The target was a bacterial toxin, or possibly one domain of it, with the sequence: MKYEWDSEKNEWLKEERGISFEKILFHLARGDVWKLTDHPDQENYPGQRIYFVVVEDYIYLVPHVVEKDDIFLKTIIPSRKATQAYKKEQEG

Its site combined a helical stretch bearing a tryptophan and several charged residues, a hydrophobic patch on the strands, and neighboring loops, one of which led into a basic helix. The binder was a helical miniprotein of 66 residues that began as: QSPLERYLEFAESTSDDKRMLFLFFVADYVFENPELIQKAKDQGVDVRDAEELAEFIKEELRKALQ

Computed backbone of the complex, before any changes:
Amino acid sequence: MKYEWDSEKNEWLKEERGISFEKILFHLARGDVWKLTDHPDQENYPGQRIYFVVVEDYIYLVPHVVEKDDIFLKTIIPSRKATQAYKKEQEG
Amino acid sequence: QSPLERYLEFAESTSDDKRMLFLFFVADYVFENPELIQKAKDQGVDVRDAEELAEFIKEELRKALQ
Repeated sequence: MKYEWDSEKNEWLKEERGISFEKILFHLARGDVWKLTDHPDQENYPGQRIYFVVVEDYIYLVPHVVEKDDIFLKTIIPSRKATQAYKKEQEG
Repeated sequence: QSPLERYLEFAESTSDDKRMLFLFFVADYVFENPELIQKAKDQGVDVRDAEELAEFIKEELRKALQ
């Protein structure tokens, strides 16, 4: 099983969001996943799921597709709402 | 109903799932339309905040669909 991504998208993420798929992969390898859910639109994105990855106490949404031996990471979205929910859960 | 109109409905929904769908759409939309990132920066939007960027894109779509 290996992780793949679009290199042009990765450079955009580094430049515009200060985050990279390599950094996400580092945290995935550590098991820093708060939860894993199905993509909310299975009609248009069948089989797609979302990692909720913890990076420095912040939640990043990482939609991805699994094909055979590969996981393709689609993008990285920092989520203030998910972070608030995560931190509330950590307090309780 | 056009795809853009559908995503604008998602942005205005109270459903967490539909608002998440809009965040995913915005990520792809700004990647395909890089001038929008610069426009957002010029207007003082924190483009590293996905929700703030999404609010900016929502307003741009409203204008475009009028």

Every structure and every verdict on binding was a prediction drawn from a modelled interface, not a measurement. A script chose the mutations and applied them to the working design, the best one found up to that point.

The first design carried A27S, in the binder's second helix, and its predicted effect on binding was favorable. Ala27 had rested against the target's Ile77. Serine kept that contact and added hydrogen bonds to the target's Arg17 and Thr75, suggesting that a small hydroxyl suited this polar rim of the hydrophobic patch. The mutation was kept.

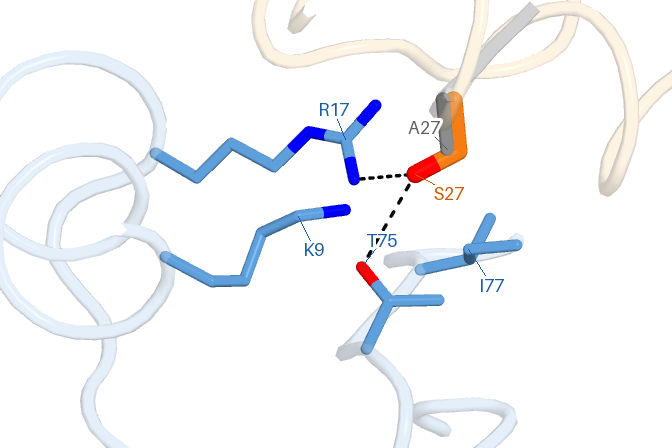
A27S beside the target's Lys9, Arg17, Thr75 and Ile77, with the old side chain gray, the new one orange and target residues blue. The close-ups each come from a single predicted structure, whose polar contacts are dashed; some don't hold up in repeat predictions, and the text doesn't count them.

Once the binder acquired I37L, in the third helix, the complex was predicted to be more stable. Ile37 had touched the target's Trp12, whereas leucine reached both Trp12 and Glu16. Moving the branch point outward probably let the same hydrophobic volume fit the surface better. Leu37 joined the working design.

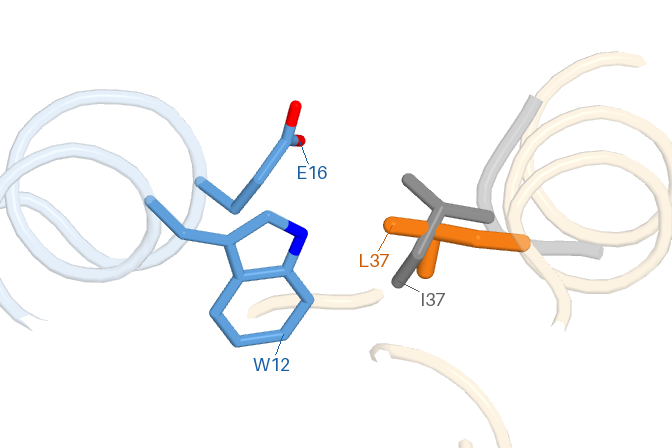
I37L with the target's Trp12 and Glu16.

With E51Q, in the fourth helix, computed binding came out far weaker than for the working design. Glu51 had hydrogen-bonded to the target's Ser79 and to the backbone of Arg80 and Lys81; of these bonds, glutamine kept only the one to Arg80. Backbone NH groups at the start of a helix favor a carboxylate, which a neutral amide apparently could not replace. Glu51 stayed.

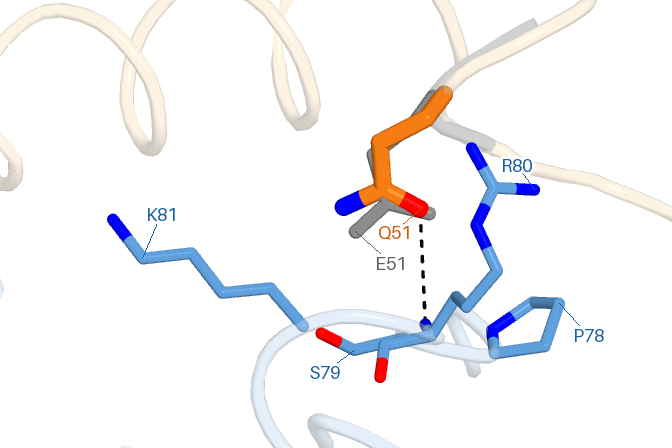
E51Q with the target's Pro78, Ser79, Arg80 and Lys81.

The modelled grip of the A50G variant loosened greatly. Ala50, also in the fourth helix, had only grazed the target's Ile77 and Pro78. Glycine made a backbone hydrogen bond with Pro78, but the binder's Arg48 lost its bond to the target's Glu16 backbone, and Glu51 its packing against the target's Arg80. Glycine's flexibility may have unsettled the helix and preceding loop. Alanine was retained.

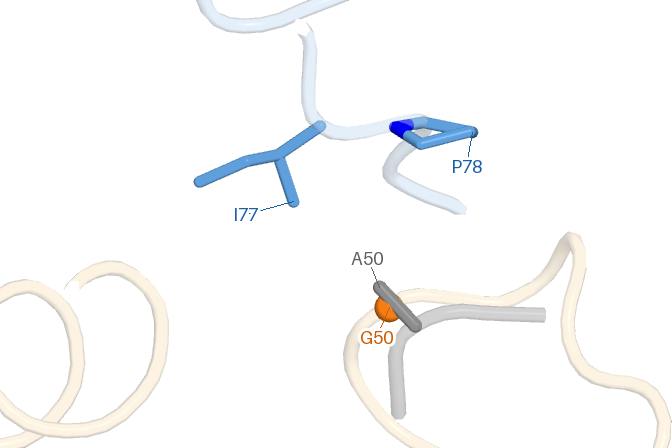
A50G with the target's Ile77 and Pro78.

D49H, in that loop, counted as a heavy loss for predicted binding. Asp49 had formed a salt bridge with the target's Arg80, which a mostly uncharged histidine would be unlikely to maintain. The variant could not be placed reliably on the target, so this explanation remained an inference. The mutation was discarded.

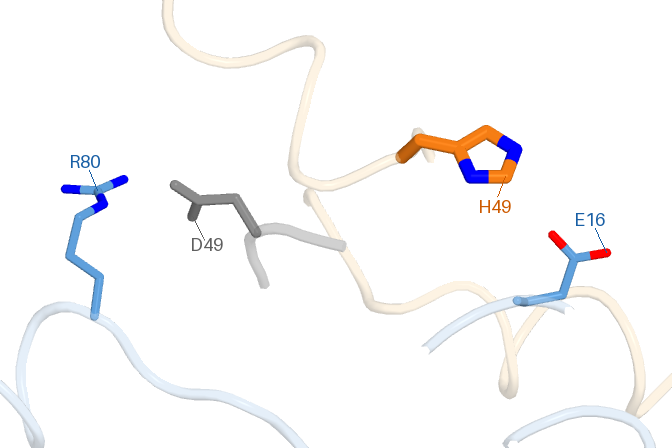
D49H laid onto the earlier design's pose, near the target's Glu16 and Arg80.

The computed effect of D17H, in the second helix, was strongly unfavorable for binding. Aspartate and histidine both lay against the target's Pro40, so the contacts did not explain the difference. The binder kept Asp17.

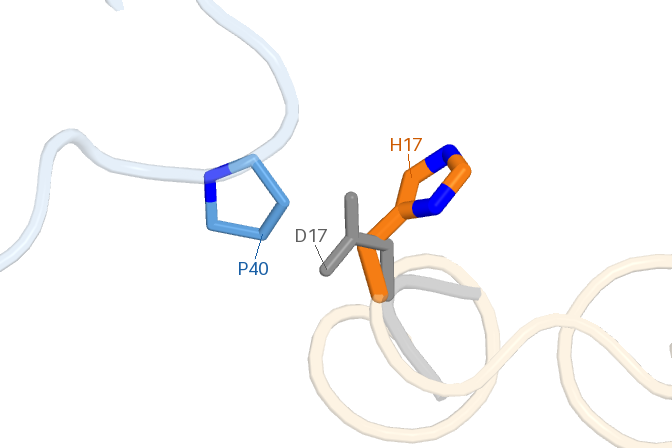
D17H with the target's Pro40.

When the second helix acquired F24Y, the complex was predicted to be far less stable, and the mutation was dropped. Both rings contacted the target's His39, Pro40, Ile50, Leu61, Pro63 and Ile77. Elsewhere, the binder's Ala50 gained contact with the target's Pro78, while the binder's Arg48 lost its bond to the target's Glu16 backbone. The likely cost was a hydroxyl without a partner in largely nonpolar surroundings.

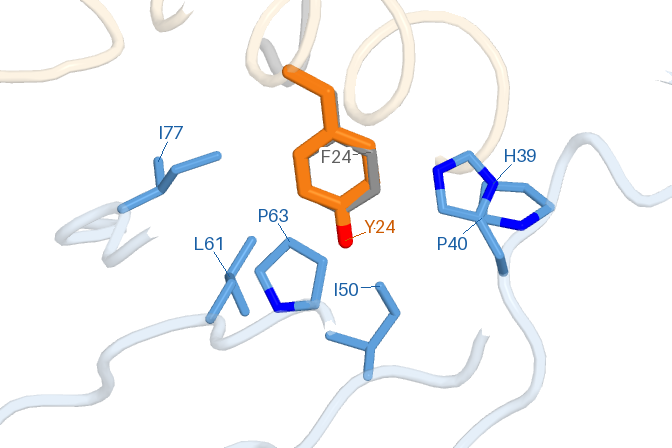
F24Y among the target's His39, Pro40, Ile50, Leu61, Pro63 and Ile77.

With D28F, in the same helix, predicted binding came out far weaker. Asp28 had paired with the target's Lys9, and the variant yielded no trustworthy bound arrangement. Either the lost charge or the added bulk could have been responsible. Asp28 remained.

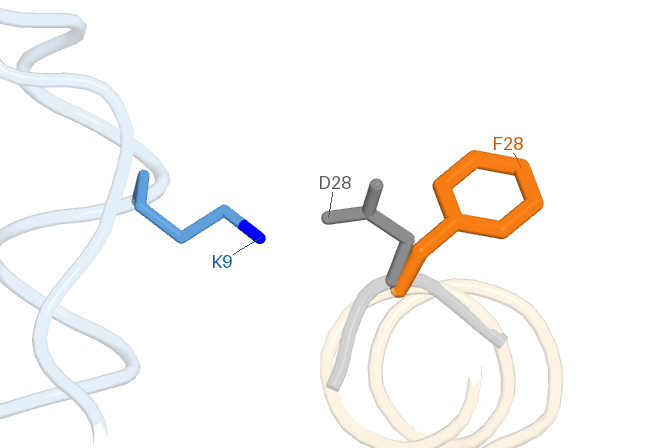
D28F with the target's Lys9.

The modelled grip of the L37Y variant loosened. Tyrosine preserved leucine's contacts with the target's Trp12 and Glu16 and even added a hydrogen bond to Glu16. The contacts thus offered no explanation, although the larger ring may have fitted less comfortably. Leu37 was retained.

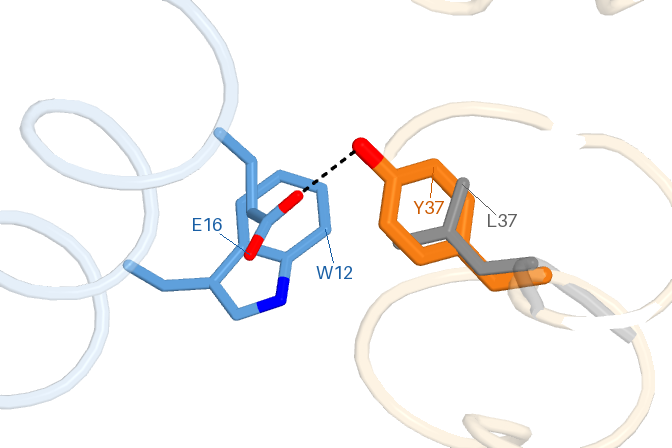
L37Y with the target's Trp12 and Glu16.

F31Y, in the second helix, counted as a win for predicted binding and was carried forward. Phe31 had lain against the target's Glu8, Lys9 and Trp12. Tyrosine kept Lys9 and Trp12, and the binder's Ser27 lost its bond to the target's Thr75. No new contact accounted for the gain; perhaps a more polar ring suited these charged surroundings.

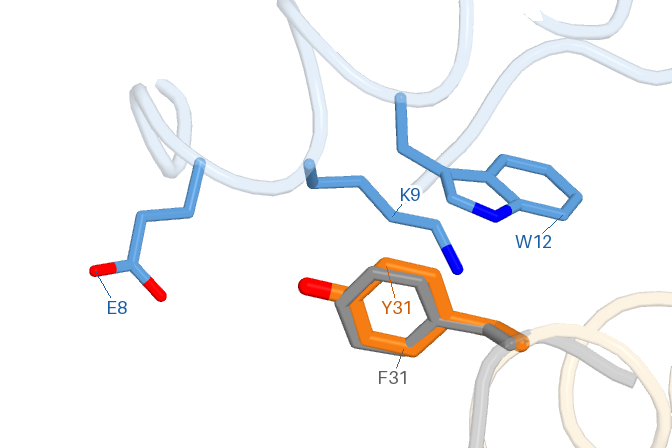
F31Y with the target's Glu8, Lys9 and Trp12.

The predicted effect of F10Y, in the first helix, was about neutral for binding. Neither ring made a lasting contact with the target, consistent with a position outside the interface. The working design was unchanged.

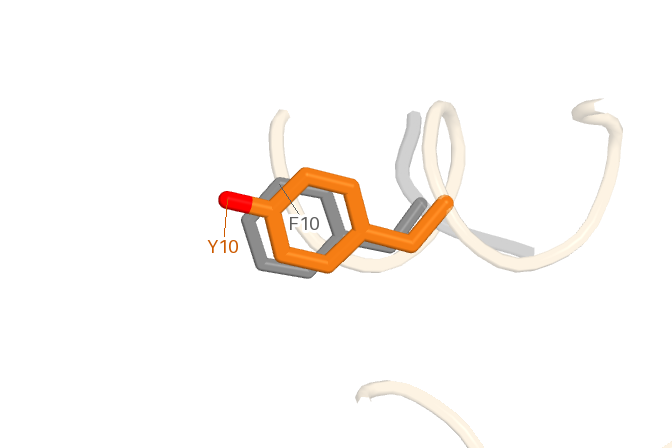
F10Y, with no target residue close enough to be drawn.

When the binder acquired E51R, the complex was predicted to be far less stable. Glu51 had bonded to the target's Ser79 and the Arg80 and Lys81 backbone, whereas the arginine variant found no dependable placement. A positive charge was probably repelled by this basic helix, and the mutation was rejected.

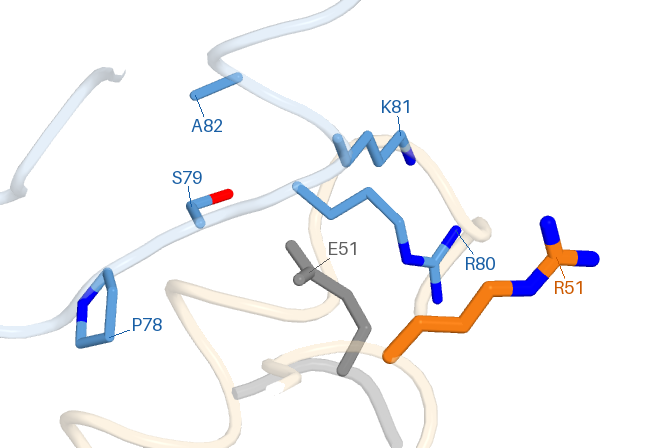
E51R laid onto the earlier design's pose, near the target's Ser79, Arg80 and Lys81.

With F10Y, F24L and A64M together, computed binding came out stronger than for the working design. Position 10, in the first helix, and position 64, in the fourth, had no persistent target contact before or after. Leu24 kept the target's His39 and Ile50 but gave up Pro40, Leu61 and Ile77, while the binder's Met20 and Arg48 gained packing against the target's Leu61 and Glu16, respectively. A smaller residue at 24 may have let its neighbors settle closer, but no single mutation could be credited. All three were kept.

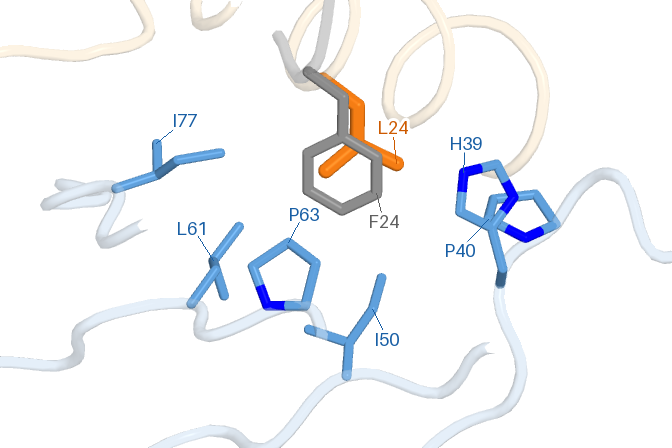
F24L among the target's His39, Pro40, Ile50, Leu61, Pro63 and Ile77.

The modelled grip of the D17M variant loosened. Methionine, like aspartate, rested on the target's Pro40. The binder's Met20 gained the target's Phe52, while the binder's Arg48 stopped packing against the target's Glu16, a trade that gave no clear explanation. Since histidine had also fared badly, aspartate's small size or charge may have mattered, and it stayed.

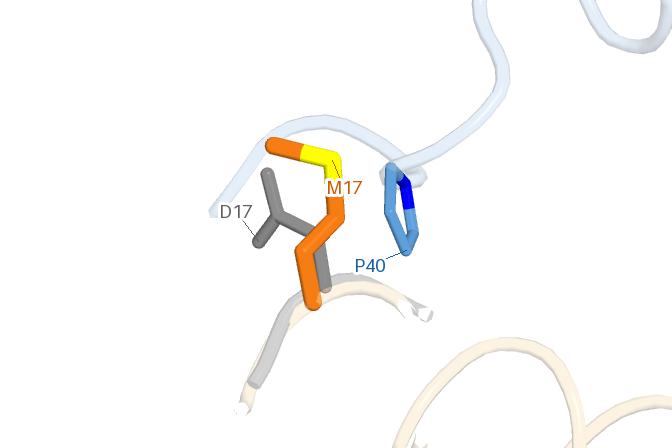
D17M with the target's Pro40.

E51S counted as a severe loss for predicted binding. Serine merely brushed the target's Lys81 and made none of glutamate's hydrogen bonds. The binder's Leu23 gained contact with the target's Ile77, but the binder's Asp16 and Arg48 lost, respectively, a salt bridge to the target's Lys81 and packing against its Glu16. Together with glutamine and arginine, serine suggested that this position needed both reach and negative charge. Glu51 was retained.

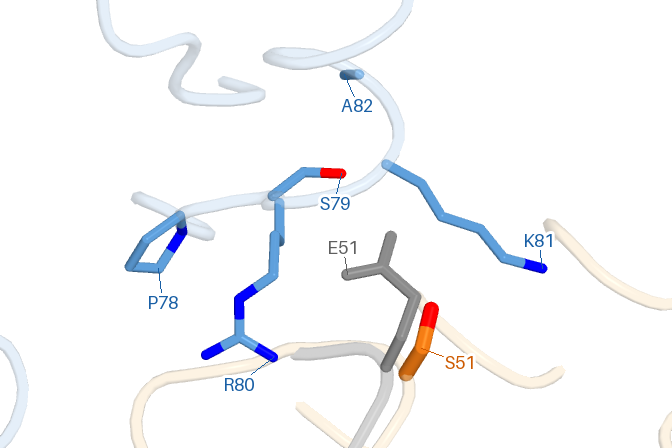
E51S with the target's Pro78, Ser79, Arg80, Lys81 and Ala82.

The combined effect of M20E, L23F and S27D, all in the second helix, was computed to be strongly unfavorable. Glu20 kept methionine's contacts with the target's Pro40 and Leu61, and Phe23, like leucine, only skimmed the target's Ile77. Asp27 gained salt bridges to the target's Lys9 and Arg17 and a hydrogen bond to Thr75. However, the binder's Leu24 and Asp49 lost packing against the target's Ile50 and Arg80, and Ala50 lost a backbone bond to the target's Pro78. Placing a charge against the hydrophobic patch may have outweighed the new pairings, though the mutations were not tested separately. None was kept.

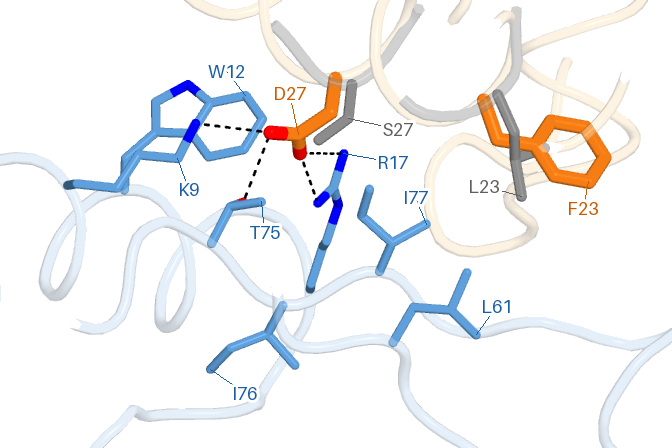
S27D and L23F with the target's Lys9, Arg17, Leu61, Thr75 and Ile77.

Once the binder's loop acquired V47F, the complex was predicted to be less stable. Valine had scarcely reached the target's Glu16. Phenylalanine pressed against it, but the binder's Arg48 lost both its packing and its backbone bond there, and Glu51 lost packing against the target's Arg80. The ring apparently displaced a more useful neighbor, and Val47 stayed.

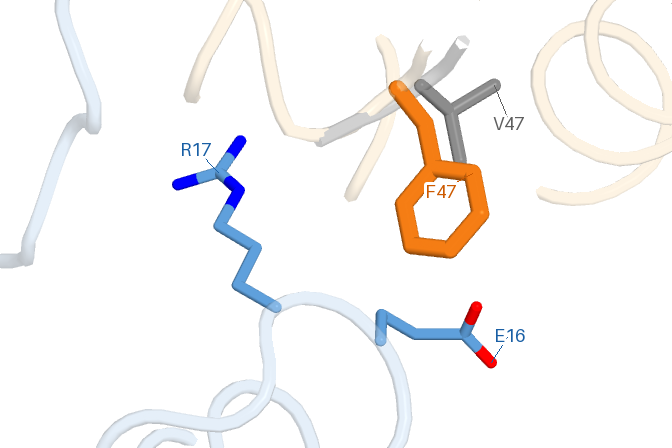
V47F with the target's Glu16 and Arg17.

With L24F, S27A and Y31F, which restored three starting residues, predicted binding came out far weaker. Phe24 spread again over the target's Leu61, Pro63 and Ile77, Phe31 regained the target's Glu8, and the binder's Asp28 paired again with the target's Lys9. Yet Ala27 could not bond to the target's Arg17, and the binder's Arg48 lost its hold on the target's Glu16 and Asp49 its packing against the target's Arg80. Broader aromatic contact seemed not to compensate, although the blame could not be divided among the mutations. The design was set aside.

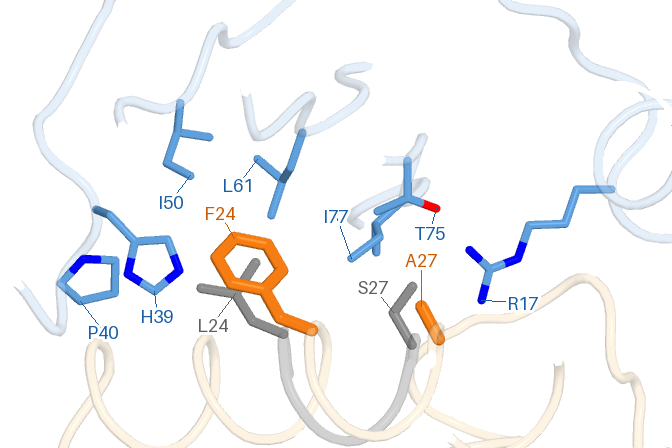
L24F and S27A with the target's Arg17, His39, Ile50, Leu61, Thr75 and Ile77.

The best design overall carried F10Y, F24L, A27S, F31Y, I37L and A64M. Its interface was modelled with confidence, and it was predicted to bind far better than the start. Its sequence was: QSPLERYLEYAESTSDDKRMLFLLFVSDYVYENPELLQKAKDQGVDVRDAEELAEFIKEELRKMLQ

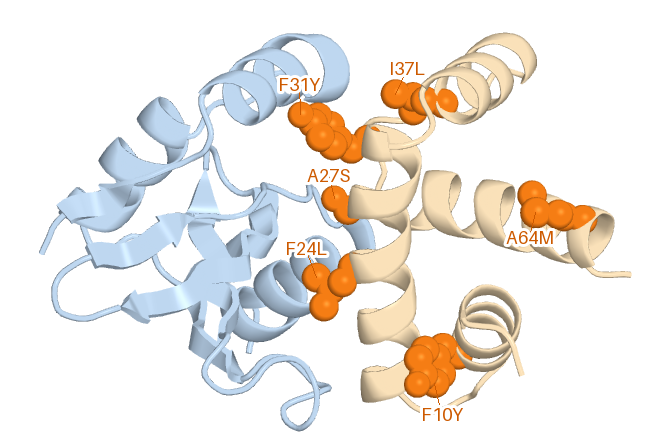
The whole final complex, with the target pale blue, the binder pale orange and the side chains that differ from the start as orange spheres.

The predictions favored a binder that met the target's Ser79, Arg80 and Lys81 with carboxylates: Glu51 for the start of the helix, and Asp49 and Asp16 for salt bridges. Nearby, they favored alanine at binder position 50 and a modest side chain at 47, leaving Arg48 free to bond to the target's Glu15 and Glu16 backbone. The binder's Met20, Leu21 and Leu24 supplied nonpolar cover around the target's Pro40, Ile50 and Leu61, although leucine at 24 was tested only in combination. A small hydroxyl suited position 27, while the binder's Val30, Tyr31 and Leu37 surrounded the target's Trp12. The predictions argued against replacing the binder's acids at 17, 28, 49 and 51, against glycine at 50, and against tyrosine at 24 or 37 and phenylalanine at 47, even where the new residue gained a contact.